Scientist: The target is an Imm63 family immunity protein from Burkholderiaceae.

Target sequence: MIEATAIQDQIYKLGNRAAIPKDLLLLRTVSVGDGTPHLELKNGEFHYVIAERGLEFSRRKTTDLDNFLYWFFEAICSRFSFEYELHHRIVGQDPRRIAFAKRIELMNLINPTWAAKAQDDISSILVSSPYNDDV

Starting nanobody, numbered sequentially like the target: QVQLQESGGGLVEAGGSLRLSCLGSGLIYGLSVIGWFRQAPGKEREFVASIDRMFGHENYADSVKGRFTISRDNAKNTVYLQMSSLKPEDTAVYYCAGAKFFRGAVWGQGTQVTVSS

A model of the two together, with the target as the first chain:
């Protein structure tokens, strides 16, 4: 059974590849009550949990550490990508164009296999919700 | 800078349907998960349904499974709660809420749903 401290060490190594500040890479193992995702290890599963003020919003489970790490870093890269888009906004363009492109760039620095997976996920989103530059 | 505004509440007879809308005034993709909670008079606020931003994973409270469906329209920056087979027990103020990445949550002001028998 892998321990949370070993997972945390791996998160620091991976996040360093994209120069992500260590304070944003802290793996929480209990809810802090503010919607910050946390890890629960139980029954051989990694649970990725989002809760705020005692109210659980979401719980995802996997037996695969790589899947959990993908979720963890996808969230971080998405945050940075939307912050990046806010500072590089193009009026009359769907903000997802810049944000999605930036997310893939960051994921490539961290793990190219995850970047490919993120691209597939974005492609699926765009099938049901194509870019709309009429914004 | 995400703000959430609910609409679509109202009075409906038992067995009826309503669709709630949650319009984001910022980019709701900046929320890791977004969903619905409700609070009946004199009761604690409770989870109803949520949808994960990136992976589309839907979560439902047991009391609404099979009757309520959460969905999103990314182009309209909107999340919907389709409610069917409504019961008097579903009467509550419904809140749209979402968790920010890493810190904080956003809550709407609420919309009243009243189910008469």
């Amino acid at each position: 059974m892998i321990e949370a401290t070993a997972i945390q060490d791996q998160i620091y190594k991976l996040g360093n590849r994209a120069a992500i500040p260590k304070d944003l890479l802290l793996l929480r193992t209990v809810s802090v009550g503010d919607g910050t995702p946390h890890l629960e290890l139980k029954n051989g599963e990694f649970h990725y949990v989002i809760a705020e003020r005692g109210l659980e919003f979401s719980r995802r489970k996997t037996t695969d550490l790589d899947n959990f790490l993908y979720w963890f870093f996808e969230a971080i890269c998405s945050r940075f990508s939307f912050e990046y888009e806010l500072h590089h906004r193009i009026v009359g363009q769907d903000p997802r164009r810049i944000a999605f492109a930036k997310r893939i760039e960051l994921m490539n620095l961290i793990n190219p296999t995850w970047a490919a997976k993120a691209q597939d996920d974005i492609s699926s989103i765009l099938v049901s919700s194509p870019y709309n530059d009429d914004v | 800078q995400v703000q959430l505004q609910e609409s679509g509440g109202g009075l409906v007879e038992a067995g009826g349907s309503l669709r709630l809308s949650c319009l984001g005034s910022g980019l709701i993709y900046g929320l890791s998960v977004i969903g619905w909670f409700r609070q009946a008079p004199g009761k604690e606020r409770e989870f109803v349904a949520s949808i994960d931003r990136m992976f589309g994973h839907e979560n439902y409270a047991d009391s609404v499974k099979g009757r309520f469906t959460i969905s999103r329209d990314n182009a309209k920056n909107t999340v919907y709660l389709q409610m069917s087979s409504l019961k008097p027990e579903d009467t509550a103020v419904y809140y749209c809420a979402g968790a920010k990445f890493f810190r904080g949550a956003v809550w709407g002001q609420g919309t009243q749903v009243t189910v008469s028998s």

Colleague: The structures and outcomes here are all computed, with each effect inferred by comparing predicted interfaces rather than measured.

Scientist: The starting nanobody is our reference. What does L27I/G30L/D52I do, across CDR1 and CDR2?

Colleague: Predicted affinity decreases. In the reference, binder L27 rests on target P95, while G30 and D52 only graze target F82 and R60. The variant has no reliable placement on the target, so I can't trace the loss to one substitution.

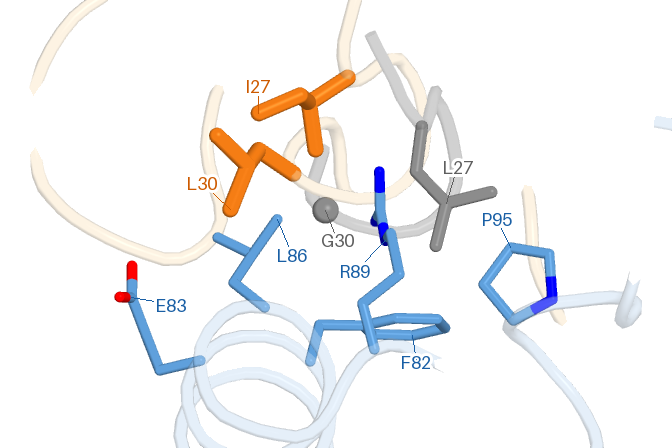
L27I/G30L near target F82 and P95, with old side chains in gray, new ones in orange and target residues in blue. Only one of the repeated predictions is pictured each time, with dashes for its possible hydrogen bonds; the text counts only contacts that most of the models share.

Scientist: And N59D/F102L, in CDR2 and CDR3?

Colleague: Predicted binding is about the same. Binder 59 goes from faint contact to a hydrogen bond with the backbone of target R59. L102 keeps the phenylalanine's contact with target R79, adds I76 and makes a backbone hydrogen bond to T36. However, binder R53 loses its salt bridge with target E74, so gains and losses may cancel.

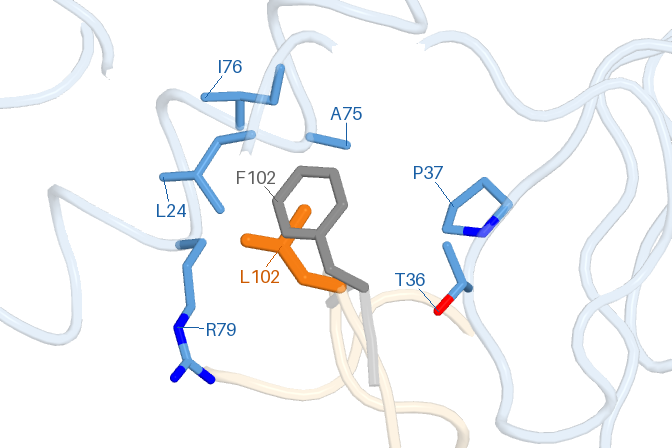
F102L with target T36, I76 and R79.

Scientist: What about G104N alone, in CDR3?

Colleague: It leaves predicted affinity essentially unchanged. The glycine forms a backbone-to-backbone hydrogen bond with target D34, which the asparagine only brushes. Neighboring binder A105 trades packing against target E52 for a backbone hydrogen bond to it, which may compensate.

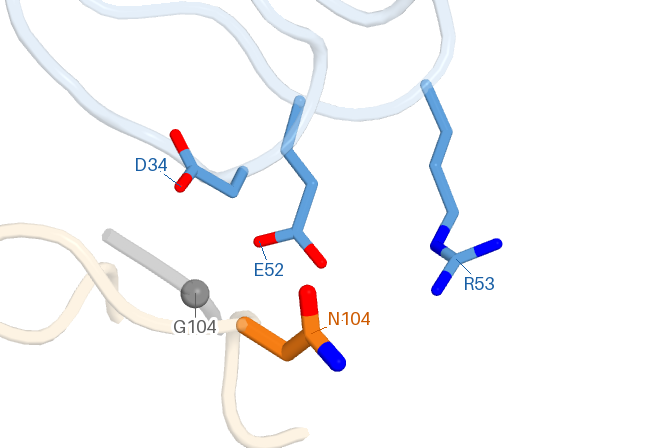
G104N beside target D34, E52 and R53.

Scientist: The next round combines M54H in CDR2 with F101E/R103N in CDR3.

Colleague: There is no real shift in predicted binding. Binder M54 lies against target E74, R103 and I125, whereas histidine hydrogen-bonds to E74, S78 and R103. Binder F101 covers target A75, S78 and R79, whereas glutamate touches P37 and A75 and hydrogen-bonds to Y48. Polar bonds seem to stand in for lost packing. Binder 103 stays marginal, near target D34.

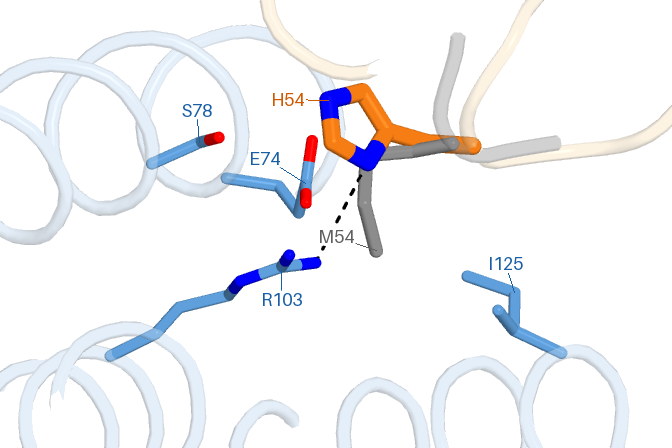
M54H among target E74, S78, R103 and I125.

Scientist: What if the only substitution is R103K?

Colleague: Predicted affinity holds steady. Lysine keeps the positive charge and, like arginine, hardly reaches target D34, so this CDR3 side chain probably contributes little here.

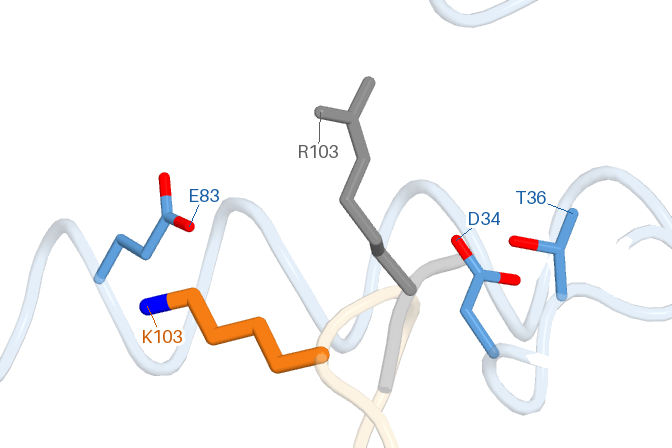
R103K near target D34, T36 and E83.

Scientist: How does Y29R/V33I in CDR1 fare together with F101L?

Colleague: It is predicted to impair binding severely. Binder Y29 normally packs against target F82 and R96 and hydrogen-bonds to the latter, while V33 sits against target I50, F57 and S58. An arginine near R96 could be repelled, isoleucine could crowd its site, and leucine removes the ring at 101. These are guesses, since the model can't place the variant with confidence.

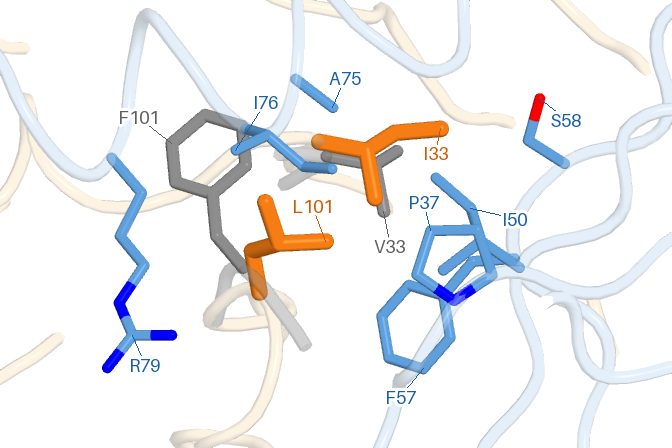
F101L/V33I with target I50, F57, A75 and R79.

Scientist: And Y29W by itself?

Colleague: That is neutral for predicted binding. Tryptophan gives up the tyrosine's contacts with target R96 but stays on F82 and reaches S81 and A99. I infer that another aromatic ring can serve here without that hydrogen bond. The reference is still the starting sequence.

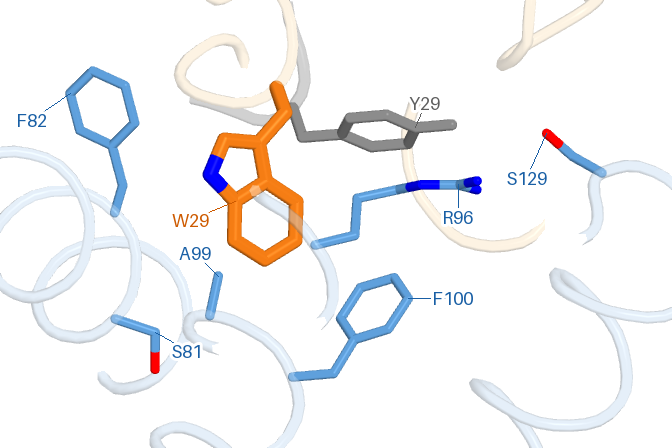
Y29W with target S81, F82, R96 and A99.

Scientist: What happens with S32V/D52T, in CDR1 and CDR2?

Colleague: Predicted affinity decreases sharply, and no dependable complex emerges. Binder S32 and D52 have only glancing contacts with target I50 and R60, which don't explain such a loss. As in the first round, position 52 swaps an acid for a beta-branched residue near an arginine, though neither round isolates that.

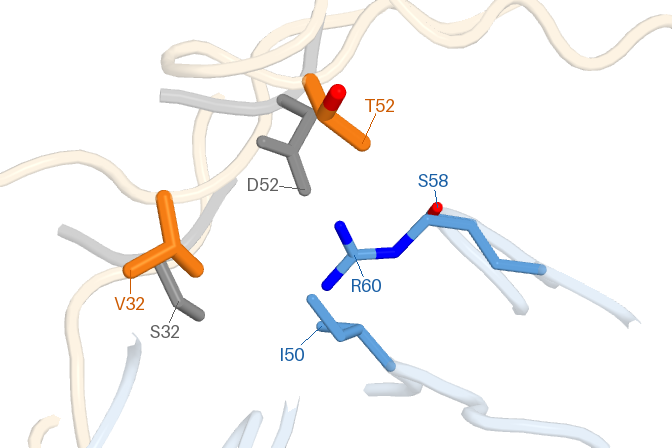
D52T/S32V near target I50, S58 and R60.

Scientist: Then L27K/G98A, in CDR1 and CDR3?

Colleague: A large decrease in predicted affinity follows. Lysine puts a charge where binder L27 meets the nonpolar ring of target P95. Binder G98 scarcely touches target F57, but alanine could restrict the loop's backbone. With the binding mode uncertain, either might be responsible.

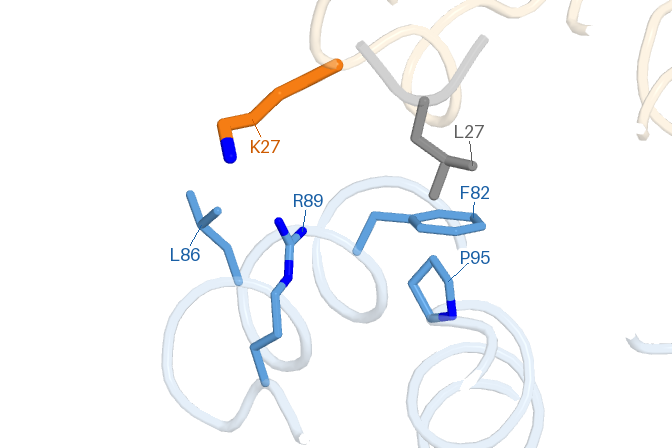
L27K near target F82, R89 and P95.

Scientist: What does V33I/R103L give?

Colleague: Binding is predicted to be heavily impaired, again without a trustworthy pose. Binder 103 is peripheral and has accepted asparagine and lysine, while V33I has now appeared in two large losses. I suspect there is little spare room against target I50 and F57, but V33I is never tested alone.

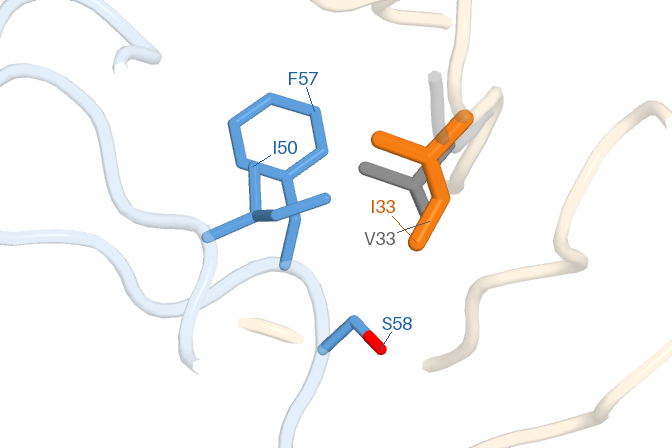
V33I against target I50, F57 and S58.

Scientist: Next is F55S in CDR2 with F101Y/F102S in CDR3.

Colleague: Predicted affinity increases greatly, and this becomes the reference. Binder 55 exchanges packing on target R60, Y70, W71 and E74 for a hydrogen bond to R60. Likewise, S102 hydrogen-bonds to target R79 where phenylalanine leaned on it. Y101 keeps target A75 and R79 and adds P37 and I76. Binder R103 also gains a backbone bond with target D34 and a salt bridge with E83, while binder R53 loses its bridge to E74. Small hydroxyl side chains may suit these arginines better than bulky rings do, but the credit belongs to the whole set.

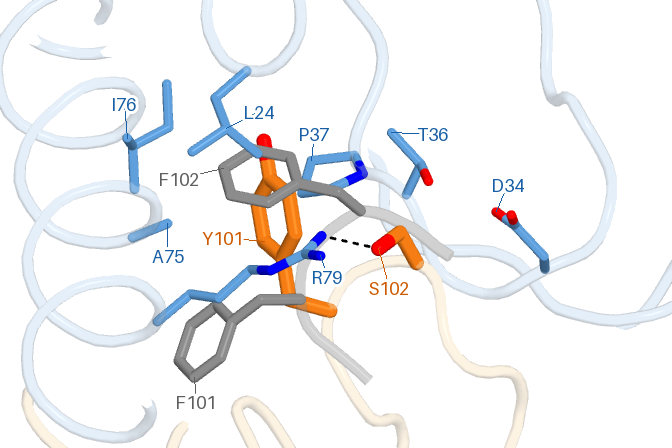
F101Y/F102S with target P37, A75, I76 and R79.

Scientist: On that new reference, what about Y101R/G104D/A105S, all in CDR3?

Colleague: They are predicted to impair binding drastically. The variant has no credible pose, so I can only reason from the old contacts. Arginine replaces a ring lying on target R79, and aspartate lands beside target D34, so both risk repulsion. Serine also alters the alanine resting on target E52.

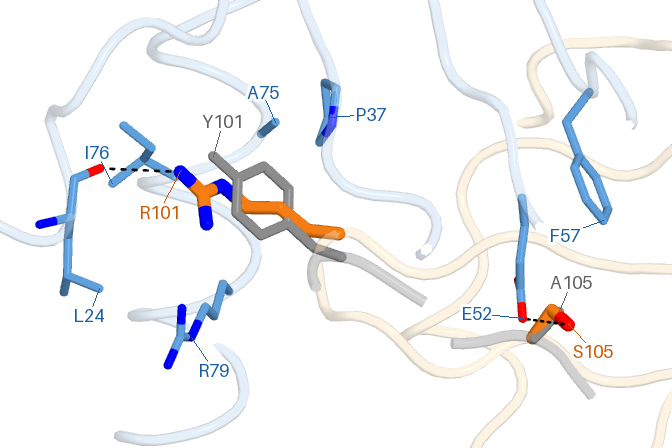
Y101R/A105S with target P37, E52, A75 and R79.

Scientist: And the single CDR3 substitution A99V?

Colleague: It is predicted to improve binding, so it joins the reference. Alanine packs only against target F57, while valine also reaches G35 and I50, plausibly filling spare room on this hydrophobic patch. Elsewhere, binder A75 and A105 gain backbone hydrogen bonds to target S129 and E52, and binder Y101 slips off I76.

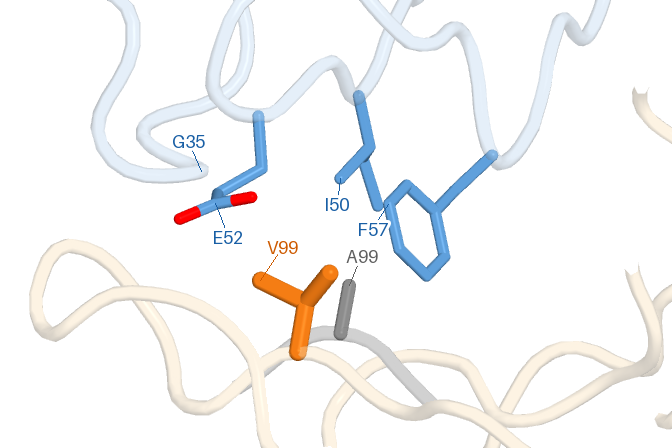
A99V with target G35, I50 and F57.

Scientist: What comes of G30I/S32H in CDR1 plus H57F in CDR2?

Colleague: Predicted affinity increases, and all three carry forward. Binder I30 packs on target F82, which glycine hardly touched. H32 turns a faint contact with target I50 into packing against Y48, I50 and A75, plus a hydrogen bond to Y48. Binder F57 lies on target R60 as histidine did, and binder L27 leaves P95. The fuller CDR1 contact is a likely explanation, although the three aren't separated.

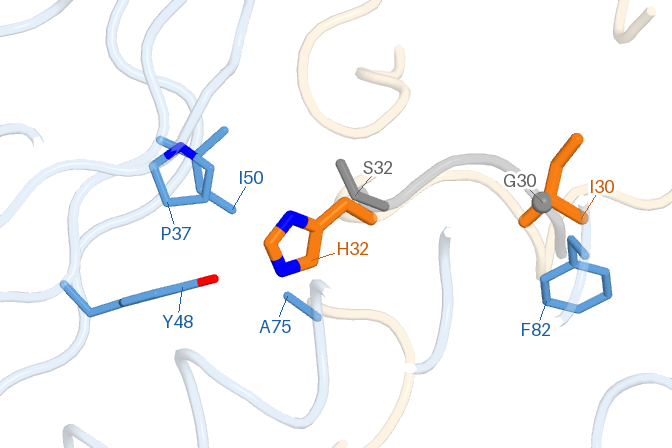
S32H/G30I with target Y48, I50, A75 and F82.

Scientist: How about V33Y in CDR1 with S50Y/N59D in CDR2?

Colleague: Predicted affinity decreases steeply, with no convincing arrangement of the complex. In the reference, binder V33 packs on target I50 and F57, S50 hydrogen-bonds to the backbone of that F57, and N59 bonds to target S58 and the R59 backbone. N59D was tolerated in an earlier combination, so I suspect the tyrosines are too bulky against this strand.

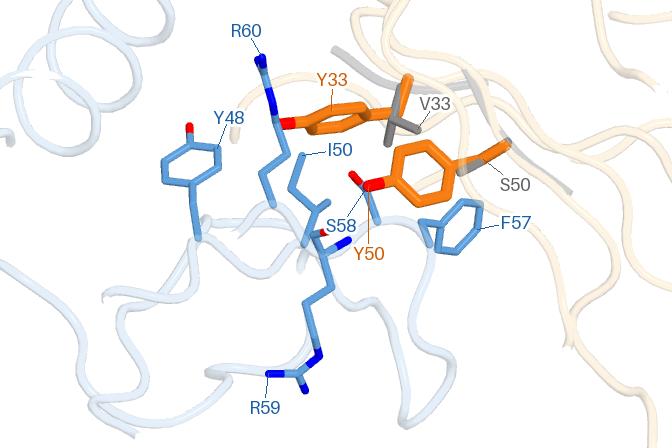
V33Y/S50Y laid onto the earlier design's pose, with target I50, F57, S58 and R59.

Scientist: And Y101L on its own?

Colleague: This substitution is predicted to impair binding. Leucine keeps target P37 and A75 but loses the tyrosine's contacts with I76 and R79, and binder H32 stops packing on target Y48. Leucine probably lacks the ring's reach, and unlike the earlier glutamate it has no side-chain hydrogen bond to offer instead. Tyrosine stays.

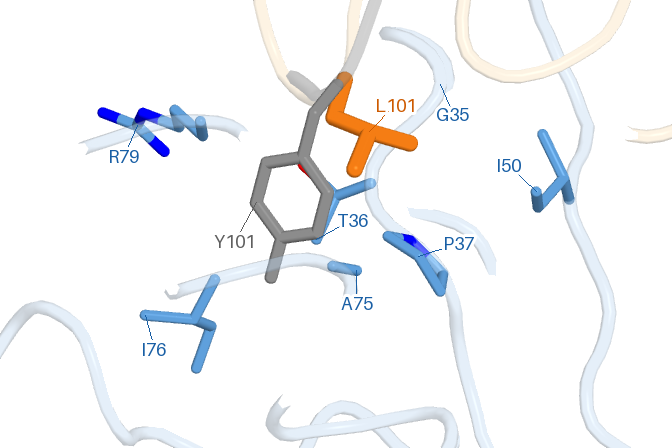
Y101L with target P37, A75, I76 and R79.

Scientist: What does D52E/R103G do, in CDR2 and CDR3?

Colleague: Predicted affinity increases, making this the reference. Binder D52 hydrogen-bonds to target S58, whereas the longer glutamate forms a salt bridge with R60. Glycine at binder 103 gives up the backbone bond to target D34 but removes a positive charge close to target R79. Both could improve the electrostatics, though their shares are unknown. Binder L27 also returns to target P95, and Y101 shifts from P37 and I76 toward S78.

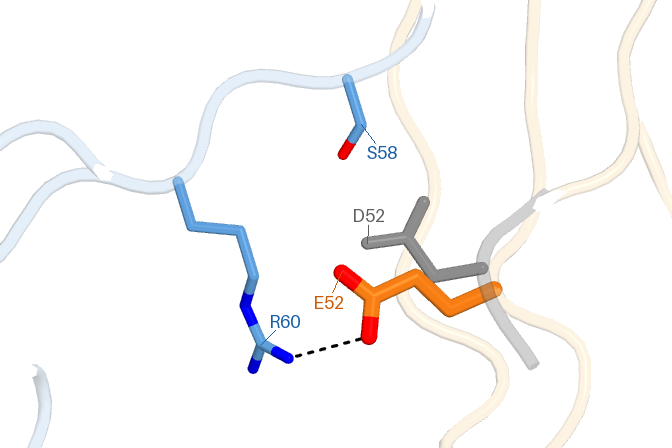
D52E with target S58 and R60.

Scientist: Which design comes out best overall?

Colleague: That last one, with G30I/S32H/D52E/F55S/H57F/A99V/F101Y/F102S/R103G. Its predicted binding is far better than the starting nanobody's, and its interface is modelled with confidence.

Final sequence: QVQLQESGGGLVEAGGSLRLSCLGSGLIYILHVIGWFRQAPGKEREFVASIERMSGFENYADSVKGRFTISRDNAKNTVYLQMSSLKPEDTAVYYCAGVKYSGGAVWGQGTQVTVSS

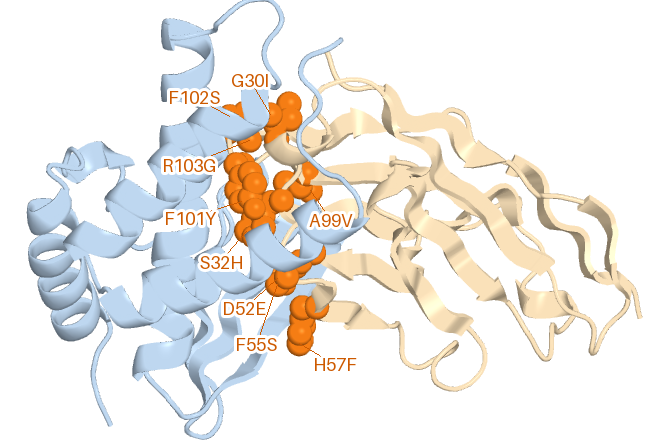
The whole final complex, with the target in pale blue, the binder in pale orange and the side chains that differ from the start as orange spheres.

Scientist: So what does this target want from a binder?

Colleague: The predictions favor close hydrophobic packing on the strands bearing target I50, L55 and F57. Binder V33, A97 and V99 supply it, along with framework F37, F47 and W107. On the helices, they favor an aromatic at binder 29 and nonpolar residues at 27 and 30 around target F82, M54 against target F100, I122 and I125, and tyrosine over leucine at 101 along target A75, S78 and R79.

Around that packing, the favored design has binder H32 against target Y48, an acid at binder 52 paired with target R60, and binder S50 and N59 hydrogen-bonding to the target's backbone. It also has small residues at binder 55, 102 and 103, though these arrived in combinations.

The predictions argue against extra bulk at binder 33 or 50, losing the acid at 52, positive charge at 27, 29 or 101, and an acid at 104 beside target D34. Those warnings all come from grouped substitutions without a reliable pose, so they are less certain than the isolated preferences for valine at 99 and tyrosine at 101.